# Nanobody variants against a PerC family transcriptional regulator

The target is a PerC family transcriptional regulator from Pectobacteriaceae; the chain shown may be one domain of it.

Target sequence: MIIDEIKLAETLEKKHLWRRAARQWLVVFDQLVDAESRHRAAMRRQICLRRSTSQSVCYSGLNEHHLHAEGWHQ

Starting binder, a nanobody numbered sequentially from its first residue: EVQLVESGGGLVQAGGSLRLSCAASGSTLGRVISRWYRQAPGKQRELVASISGGGSTDYVDSVKGRFTISRDNAENTLYLQMNSLKPEDTAVYYCWDFILGFYSKEYWGQGTQVTVSS

A model of the two together, with the target as the first chain:
């Protein structure tokens, strides 16, 4: 059911499982027939992909603000 | 703001017919899925009929062959044609639409009373 697929995608977003959420939004996109709704699903997917990248950057660069606040210089 | 407004309810004799309408404003109805629900006194709200954006329909067994869900995209309106009405169909009927916006959201109408007398 399309609603179950949408709710799963949103649940994965809430759990910060961004790559899985992005894959699920593609499943939703494939089931939609309306051009505007397909665009919205594609945009939700793009947002999830960006958040996946930002999550990785946050893990690798998370201490950048701490180093800055503690007076670290590069 | 999205609003759904039902109309067409009333009192009808058993065996009669009614056509419920649900007019939507603030968004386009039926892009993902639209539904009619009903709630009889003292009972939980139950699904009656659904129609997908592609036009696929589904019905609860107790109304199959008697009720028909349809959508008029030009009028932005959902319908429920109810034929061969029975006293057991007495309930408040609710229009429902699922909208995929920035976040998904379901919307409910206020309901319209249908009373079927024997």
């Amino acid at each position: 059911m399309i609603i179950d697929e949408i709710k799963l995608a949103e649940t994965l977003e809430k759990k910060h499982l961004w790559r899985r959420a992005a894959r699920q939004w593609l499943v939703v996109f494939d089931q939609l027939v309306d051009a505007e709704s397909r665009h919205r699903a594609a945009m939700r997917r793009q947002i999830c992909l960006r958040r996946s990248t930002s999550q990785s950057v946050c893990y690798s660069g998370l201490n950048e603000h701490h180093l800055h606040a503690e007076g670290w210089h590069q | 703001e999205v609003q759904l407004v039902e109309s067409g309810g009333g009192l009808v004799q058993a065996g009669g017919s009614l056509r419920l309408s649900c007019a939507a404003s603030g968004s386009t109805l039926g892009r993902v899925i639209s539904r009619w629900y009903r709630q009889a006194p003292g009972k939980q709200r139950e699904l009656v009929a659904s129609i997908s954006g592609g036009g696929s329909t589904d019905y609860v067994d107790s109304v199959k062959g008697r009720f028909t869900i349809s959508r008029d995209n030009a009028e932005n309106t959902l319908y429920l044609q109810m034929n061969s009405l029975k006293p057991e169909d007495t309930a408040v009927y609710y229009c429902w639409d699922f909208i995929l916006g920035f976040y998904s959201k379901e919307y409910w109408g206020q309901g319209t009373q249908v009373t079927v007398s024997s």

Structures and outcomes here are computed alike: a prediction model's judgement of the interface, not a laboratory measurement, decides how each variant is labelled.

## L100M

The starting design is the current lead. The edit falls in CDR3, the binder's third variable loop, where L100 packs against W25, a helix residue of the target. Methionine is also hydrophobic, but unbranched and more flexible.

According to the prediction, the L100M variant binds the target about as well as the current lead, which stays unchanged. M100 leaves W25 for the target's I6, L32 and S37, and its backbone hydrogen-bonds to R40. Nearby, the binder's V32 also reaches I6. One greasy side chain seems able to stand in for another here, even with different neighbors.

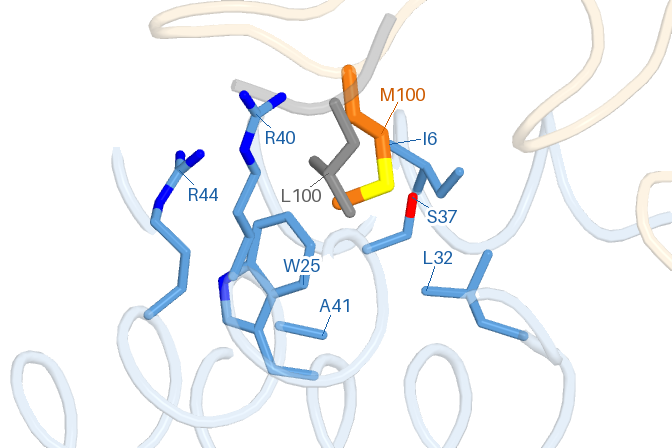
Close-up of L100M, with the old side chain gray, the new one orange and the target's residues, including I6, W25, L32 and R40, in blue. Each close-up shows one of several predicted models, with close polar atoms joined by dashes; the text counts only contacts that most of the models share.

## G101V and F102D

Two neighboring CDR3 residues change together. In the current lead, G101 only grazes the target's R40 and R44, while the backbone of F102 hydrogen-bonds to R44. The edits give position 101 a small hydrophobic side chain and replace an aromatic ring with an acid at 102.

Carrying G101V and F102D, the binder is probably a stronger one than the current lead, and both edits are carried forward. V101 now packs on R40. D102 sits lightly beside R40 and R44, and the backbone bond to R44 is gone. A negative charge near two arginines is a plausible help, but the pair was tested together, so neither edit can claim the gain.

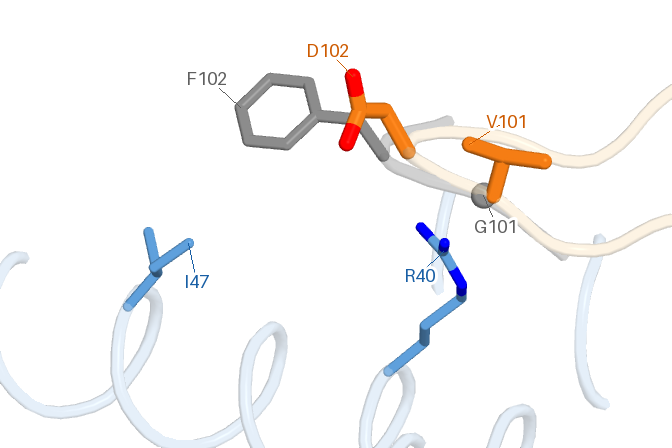
Close-up of G101V and F102D, with the target's R40 and I47 drawn.

## F98L and L100F

This variant trades side chains between two CDR3 positions. In the current lead, F98 packs on I3, I6 and K7 of the target's first helix, and L100 packs on I6 and W25.

Judged against the current lead, the predicted hold of the F98L and L100F variant on the target is looser, so neither edit is kept. L98 makes only slight contact with I3 and I6. F100 gathers a wide set of neighbors, W25, L32, S37, R40 and A41, plus a backbone hydrogen bond to R40. The broader contact at 100 evidently doesn't make up the difference; perhaps leucine is too small to replace the ring at 98, though the edits aren't separated.

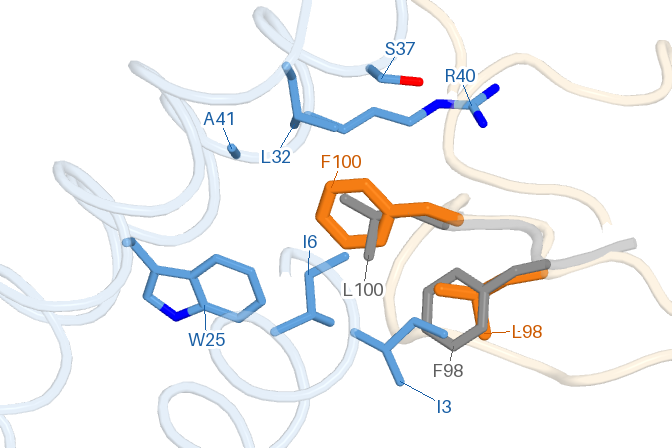
Close-up of F98L and L100F, with the target's I3, I6, W25, L32, S37, R40 and A41 drawn.

## F98Q

Here F98 changes alone. Its ring rests on the target's I3, I6 and K7, and glutamine would put a polar amide in the same place.

Change: F98Q. Predicted effect on the binder's hold on the target: much looser. The current lead stands. The model doesn't settle on a trustworthy placement for this variant, so its new contacts can't be read. The likely reason is polarity: an amide is a poor partner for two isoleucines.

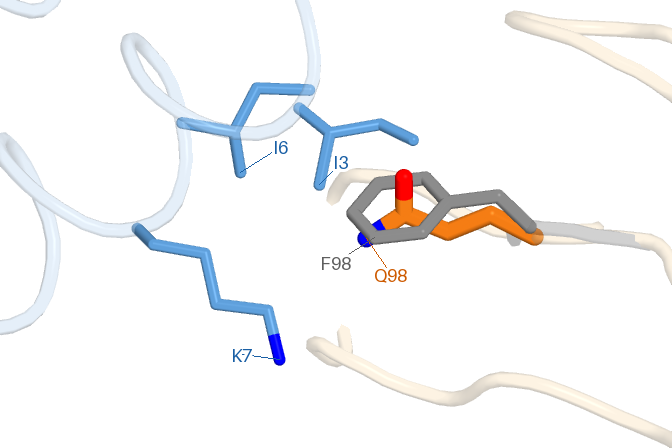
Close-up of F98Q, laid onto the earlier design's pose, with the target's I3, I6 and K7 drawn.

## R31V and Y103N

R31 lies in CDR1, the first variable loop. It packs on the target's D34 and E36 and forms a salt bridge with D34. Y103, in CDR3, has only a light touch on E10. The edits put valine at 31 and asparagine at 103.

The R31V and Y103N variant should bind the target far less tightly than the current lead, by this prediction, and both edits are dropped. Again no reliable placement emerges, so there are no new contacts to describe. Valine can't offer a positive charge to the acidic pair D34 and E36, which may be much of the problem, but the change at 103 could contribute.

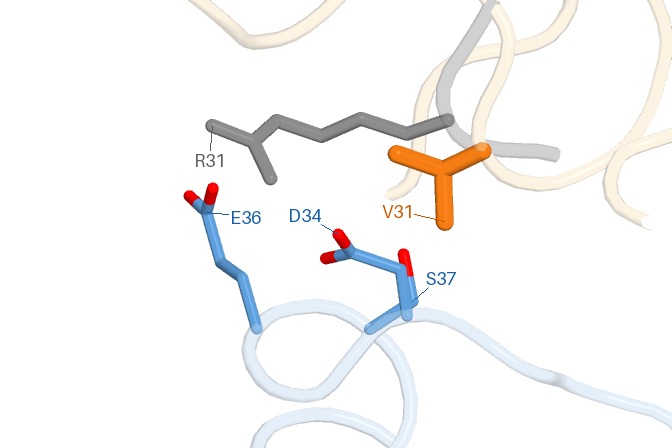
Close-up of R31V, with the target's D34, E36 and S37 drawn.

## V32I

V32, next to R31 in CDR1, packs on the target's I2 and L32. Isoleucine keeps the branched, hydrophobic character and adds one carbon.

According to the prediction, the V32I variant binds the target better than the current lead, and I32 is carried forward. It still packs on I2 and L32 and now also reaches I6 and S37. Elsewhere, the backbone of L100 gains a hydrogen bond to R40. Since this edit stands alone, the gain belongs to it, and the extra hydrophobic reach is the natural explanation.

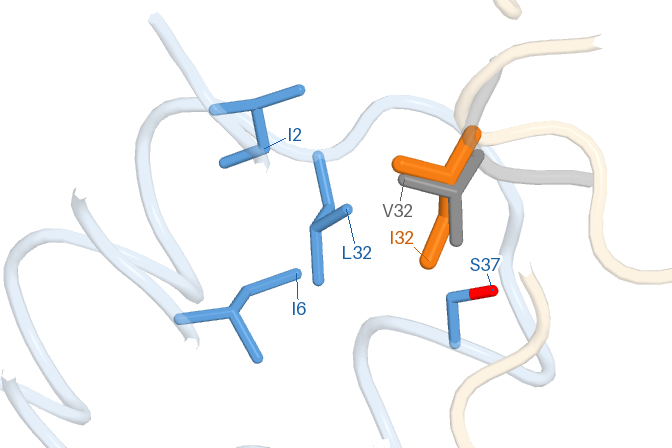
Close-up of V32I, with the target's I2, I6, L32 and S37 drawn.

## S34T and V101L

S34, in CDR1, has no lasting contact with the target. V101, in CDR3, hydrogen-bonds to the target's R40 through its backbone. Both edits enlarge the side chain slightly: serine to threonine, valine to leucine.

Carrying S34T and V101L, the binder is probably a much stronger one than the current lead, and both edits are carried forward. Yet T34 still makes no steady contact, L101 merely skims R40, and the backbone hydrogen bonds from 100 and 101 to R40 are both lost. The listed contacts therefore don't explain the large predicted gain, nor do they show which edit matters.

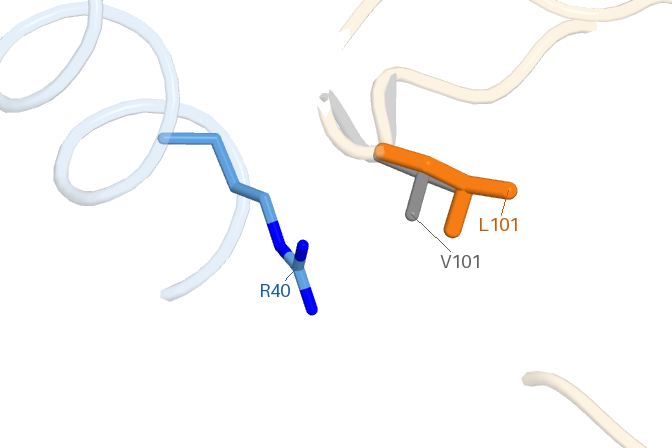
Close-up of V101L, with the target's R40 drawn.

## R31S and L101F

Position 31 changes again, now alongside 101. R31 packs on the target's D34 and E36 with a salt bridge to D34; L101 lightly touches R40. Serine is small and uncharged, while phenylalanine is larger than leucine and aromatic.

Judged against the current lead, the R31S and L101F variant's predicted hold on the target is looser, so neither edit is kept. S31 still packs on D34 but loses E36 and the salt bridge. F101 meets R40 as slightly as leucine did, and L100 gains a backbone hydrogen bond to R40. Loss of the positive charge at 31 is a reasonable suspect, though the pair leaves it unproven.

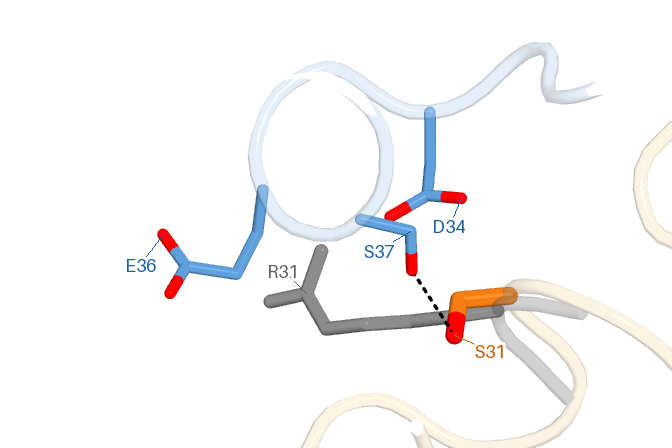
Close-up of R31S, with the target's D34, E36 and S37 drawn.

## L101G

This single edit strips the side chain from position 101, where L101 has just a slight contact with the target's R40.

Change: L101G. Predicted effect on the binder's hold on the target: looser. L101 stays. G101 touches R40 as faintly as before, but losses appear nearby: L100 no longer packs on A41, and S104 loses its side-chain hydrogen bond to K7. Glycine is the most flexible residue, so the loop may be less well held in shape.

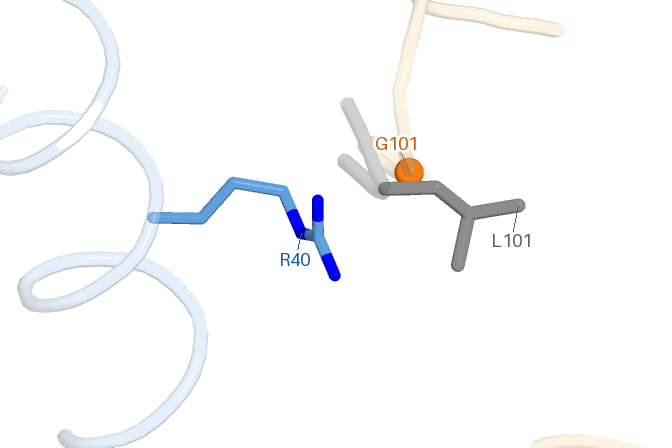
Close-up of L101G, with the target's R40 drawn.

## F98E and S104L

Two CDR3 contacts to the target's first helix change at once. F98 packs on I3, I6 and K7. S104 uses its side chain to hydrogen-bond to K7 and E10, and its backbone also bonds to E10. The edits place an acid at 98 and a hydrophobic leucine at 104.

The F98E and S104L variant should bind the target far less tightly than the current lead, according to the model, which remains unchanged. No dependable placement is found, so the new contacts are unknown. A charged group against I3 and I6 is unfavorable, and leucine's side chain can't hydrogen-bond; either change, or both, may be responsible.

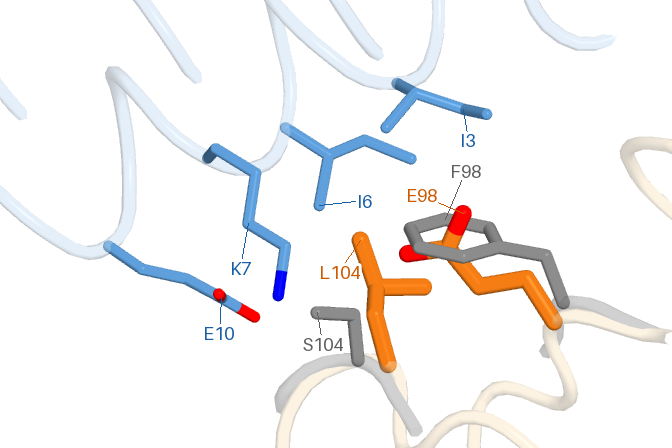
Close-up of F98E and S104L, laid onto the earlier design's pose, with the target's I3, I6, K7 and E10 drawn.

## R31Y and G54N

Tyrosine replaces R31, which packs on the target's D34 and E36 and forms a salt bridge with D34. In CDR2, the second variable loop, asparagine replaces G54, which comes just within reach of the target's V33.

According to the prediction, the R31Y and G54N variant binds the target worse than the current lead, and both edits are dropped. Y31 keeps its packing on D34 but gives up E36 and the salt bridge. N54 has no more contact with V33 than glycine had, while L100 gains a backbone hydrogen bond to R40. Tyrosine is large but neutral, so it probably answers the acidic pair less well than arginine.

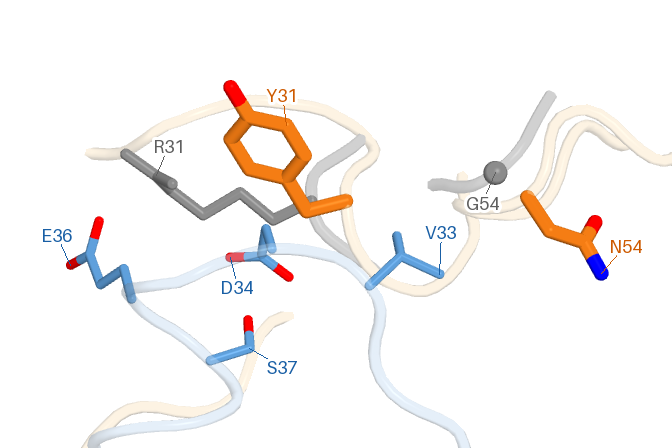
Close-up of R31Y and G54N, with the target's V33, D34, E36 and S37 drawn.

## F98V

F98 changes alone, from an aromatic ring to a small branched side chain. The ring packs on the target's I3, I6 and K7.

Carrying F98V, the binder is probably a much weaker one than the current lead, which stands. V98 holds only I3. Further off, R31 loses its packing on D34 and E36 and its salt bridge. New bonds form, from the backbones of L29 and L100 to R40 and as a salt bridge between the binder's E106 and K7, without rescuing the prediction. Valine is hydrophobic, so size is the likelier shortfall.

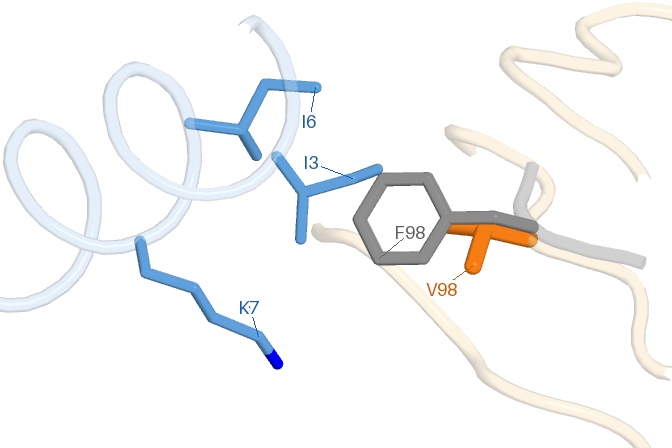
Close-up of F98V, with the target's I3, I6 and K7 drawn.

## R31Y and L100W

Both edits bring in large aromatic side chains. R31 packs on the target's D34 and E36 and bridges to D34; L100 packs on W25, R40 and A41.

Judged against the current lead, the R31Y and L100W variant's predicted hold on the target is far looser, and neither edit is kept. Y31 barely reaches D34, S37 and R40. W100 keeps all its predecessor's neighbors, adds I6 and gains a backbone hydrogen bond to R40. Meanwhile I32 loses L32 and S37, and F98 loses K7. The bulky ring at 100 may push its neighbors out of place, but the missing charge at 31 is an equally open explanation.

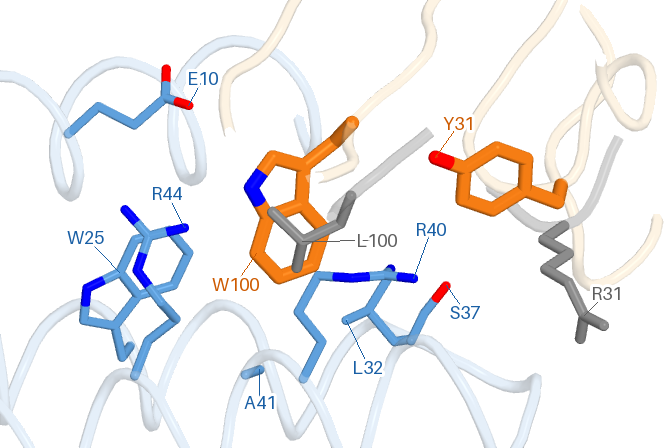
Close-up of R31Y and L100W, with the target's E10, W25, L32, S37, R40, A41 and R44 drawn.

## K105N

K105 sits late in CDR3 and has no steady contact with the target. Asparagine removes its positive charge and shortens the side chain.

Change: K105N. Predicted effect on the binder's hold on the target: looser. K105 stays. N105 is equally out of contact, but L101 now packs on R40 while L100 loses A41. The effect must be indirect, and these small shifts don't explain it.

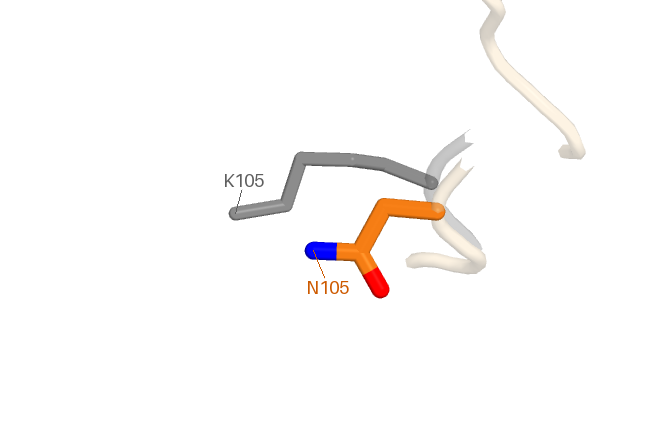
Close-up of K105N, where no target residue is close enough to be drawn.

## F98Y and D102Y

Tyrosine enters twice. F98 packs on the target's I3, I6 and K7, and D102 lies lightly beside R40 and R44.

The F98Y and D102Y variant should bind the target far less tightly than the current lead, as modelled, so both edits are dropped. Y98 keeps all three of its predecessor's neighbors. Y102 packs on R44 and hydrogen-bonds to it, and L100 gains a backbone hydrogen bond to R40. By contact alone this looks no poorer. One possibility is that tyrosine's polar hydroxyl is unwelcome near the isoleucines; another is the loss of the acid at 102.

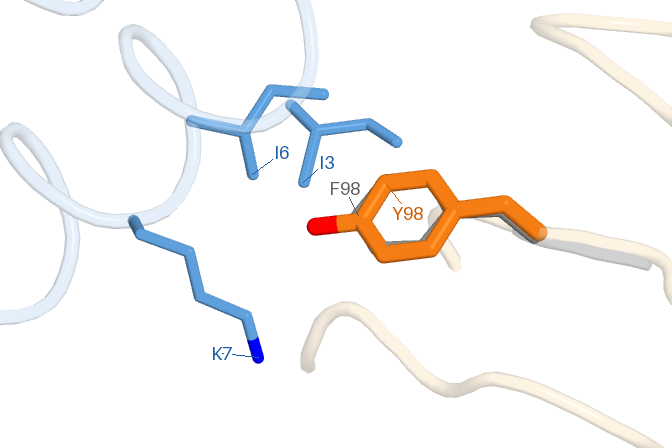
Close-up of F98Y, with the target's I3, I6 and K7 drawn.

## L100F

Phenylalanine returns to position 100, this time alone. L100 packs on the target's W25, R40 and A41.

According to the prediction, the L100F variant binds the target far worse than the current lead, which keeps L100. F100 retains those three neighbors and adds I6. R31 exchanges its packing on E36 for a salt bridge with it, and E106 forms a salt bridge with K7, but I32 loses S37 and F98 loses K7. The larger, rigid ring probably gains its own contacts at its neighbors' expense.

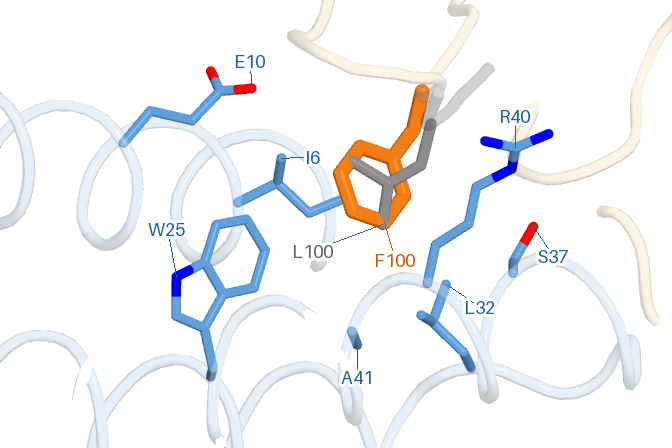
Close-up of L100F, with the target's I6, E10, W25, L32, S37, R40 and A41 drawn.

## L101G and D102F

These edits restore the starting residues at 101 and 102. L101 touches the target's R40 only slightly, and D102 does the same with R40 and R44.

Carrying L101G and D102F, the binder is probably a much weaker one than the current lead, and neither edit is kept. F102 regains its backbone hydrogen bond to R44, and L100 gains one to R40. In exchange, L100 stops packing on R40 and A41, and I32 loses S37. L101G alone is predicted to do less damage, which suggests that swapping the acid for a ring beside two arginines adds to the harm.

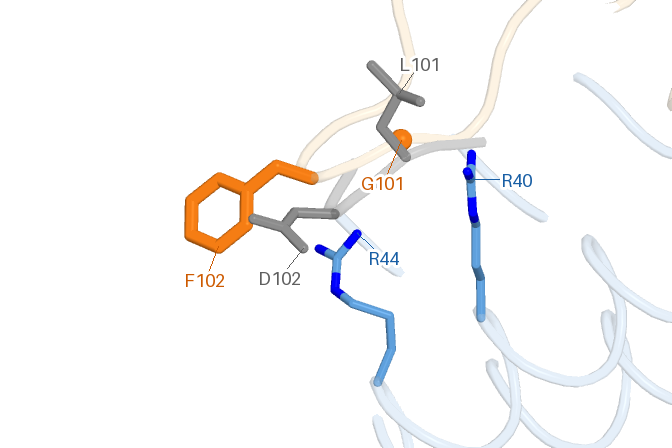
Close-up of L101G and D102F, with the target's R40 and R44 drawn.

## G53S and L101G

Glycine at 101 is now paired with a CDR2 edit. G53 lightly touches the target's V33, and L101 does likewise with R40.

Judged against the current lead, the G53S and L101G variant's predicted hold on the target is looser, so the lead is unchanged. S53 extends its slight contact to D34. The backbones of L100 and D102 gain hydrogen bonds to R40 and R44, and E106 bridges to K7. Lost are F98's packing on K7, L100's on A41, and S104's side-chain bond to K7. The last two losses also accompany L101G alone, so serine at 53 shows no clear benefit.

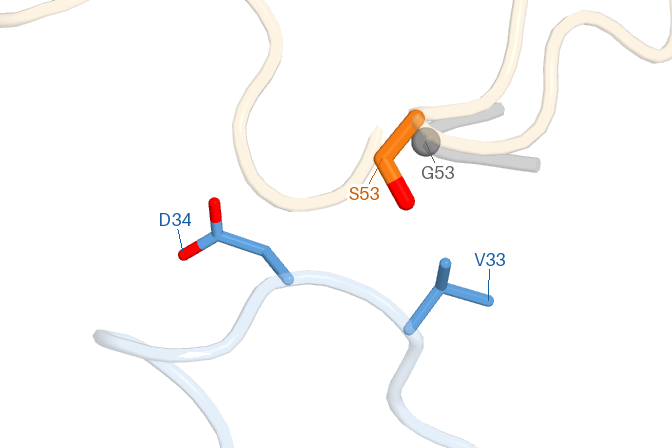
Close-up of G53S, with the target's V33 and D34 drawn.

## R31K and Y103S

Lysine keeps the positive charge of R31, which packs on the target's D34 and E36 and bridges to D34. Serine removes the ring of Y103, which in this lead packs on E10, E13 and R44 and hydrogen-bonds to E13 and R44.

Change: R31K and Y103S. Predicted effect on the binder's hold on the target: neither tighter nor looser, to within a small margin. The current lead stays. K31 packs on D34 alone, and S103 has only a faint contact with E10, while D102 gains a salt bridge with R40. Keeping a positive charge at 31 may help to preserve the hold despite these losses.

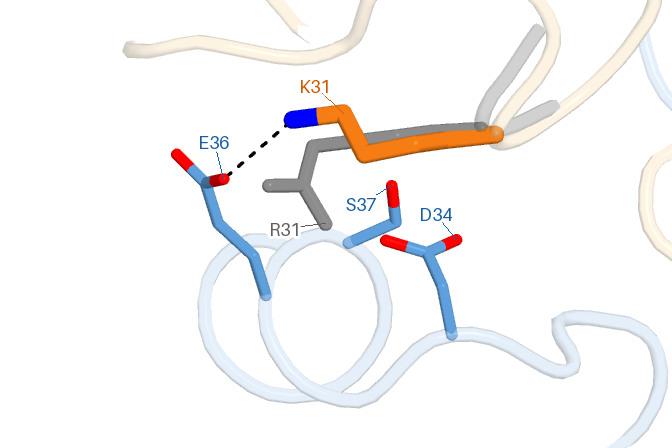
Close-up of R31K, with the target's D34, E36 and S37 drawn.

## The final design

The best design overall is the lead that carries V32I, S34T, G101L and F102D relative to the start. Its predicted hold on the target is far tighter than the starting design's.

Final binder sequence: EVQLVESGGGLVQAGGSLRLSCAASGSTLGRIITRWYRQAPGKQRELVASISGGGSTDYVDSVKGRFTISRDNAENTLYLQMNSLKPEDTAVYYCWDFILLDYSKEYWGQGTQVTVSS

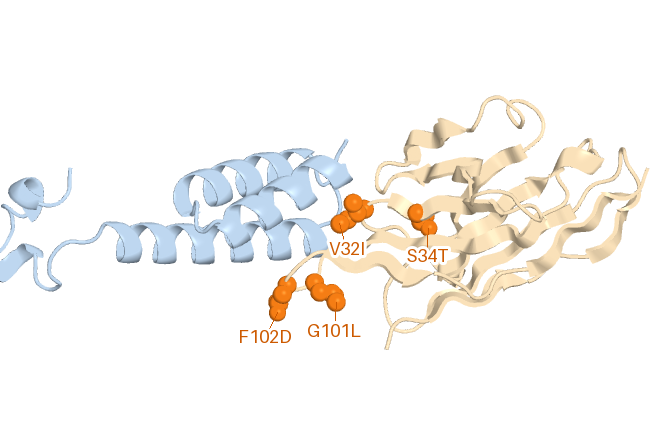
The whole final complex, with the target pale blue, the binder pale orange and the side chains that differ from the start shown as orange spheres.

## What this target wants from a binder

The predictions favor a hydrophobic core flanked by charge. At the core, position 98 wants phenylalanine against the target's I3, I6 and K7. Valine and glutamine each fail badly alone; leucine, glutamate and tyrosine also appear only in weaker variants, though with other edits. Position 32 favors isoleucine over valine, for its reach across I2, I6, L32 and S37.

Position 100 wants a flexible, medium-sized hydrophobic side chain. Leucine serves well, and methionine matched it in the starting design. Phenylalanine is predicted to be harmful alone, and tryptophan appears only in a much weaker pair, so large rings are best avoided.

At the edge, position 31 favors a positive charge facing D34 and E36. Arginine does this, and lysine holds up in a pair; valine, serine and tyrosine all sit in weaker variants. Near R40 and R44, an acid at 102 looks preferable to an aromatic ring, although 102 never changed alone. Leucine at 101 is favored over glycine, despite its slight contact.

S104 hydrogen-bonds to K7 and E10 and is worth keeping, though its loss was never tested alone. Y103 makes many contacts but may be replaceable. K105 is better kept, for reasons the contacts don't show. Above all, the predictions warn against counting contacts: several variants gain them and are still expected to bind less well.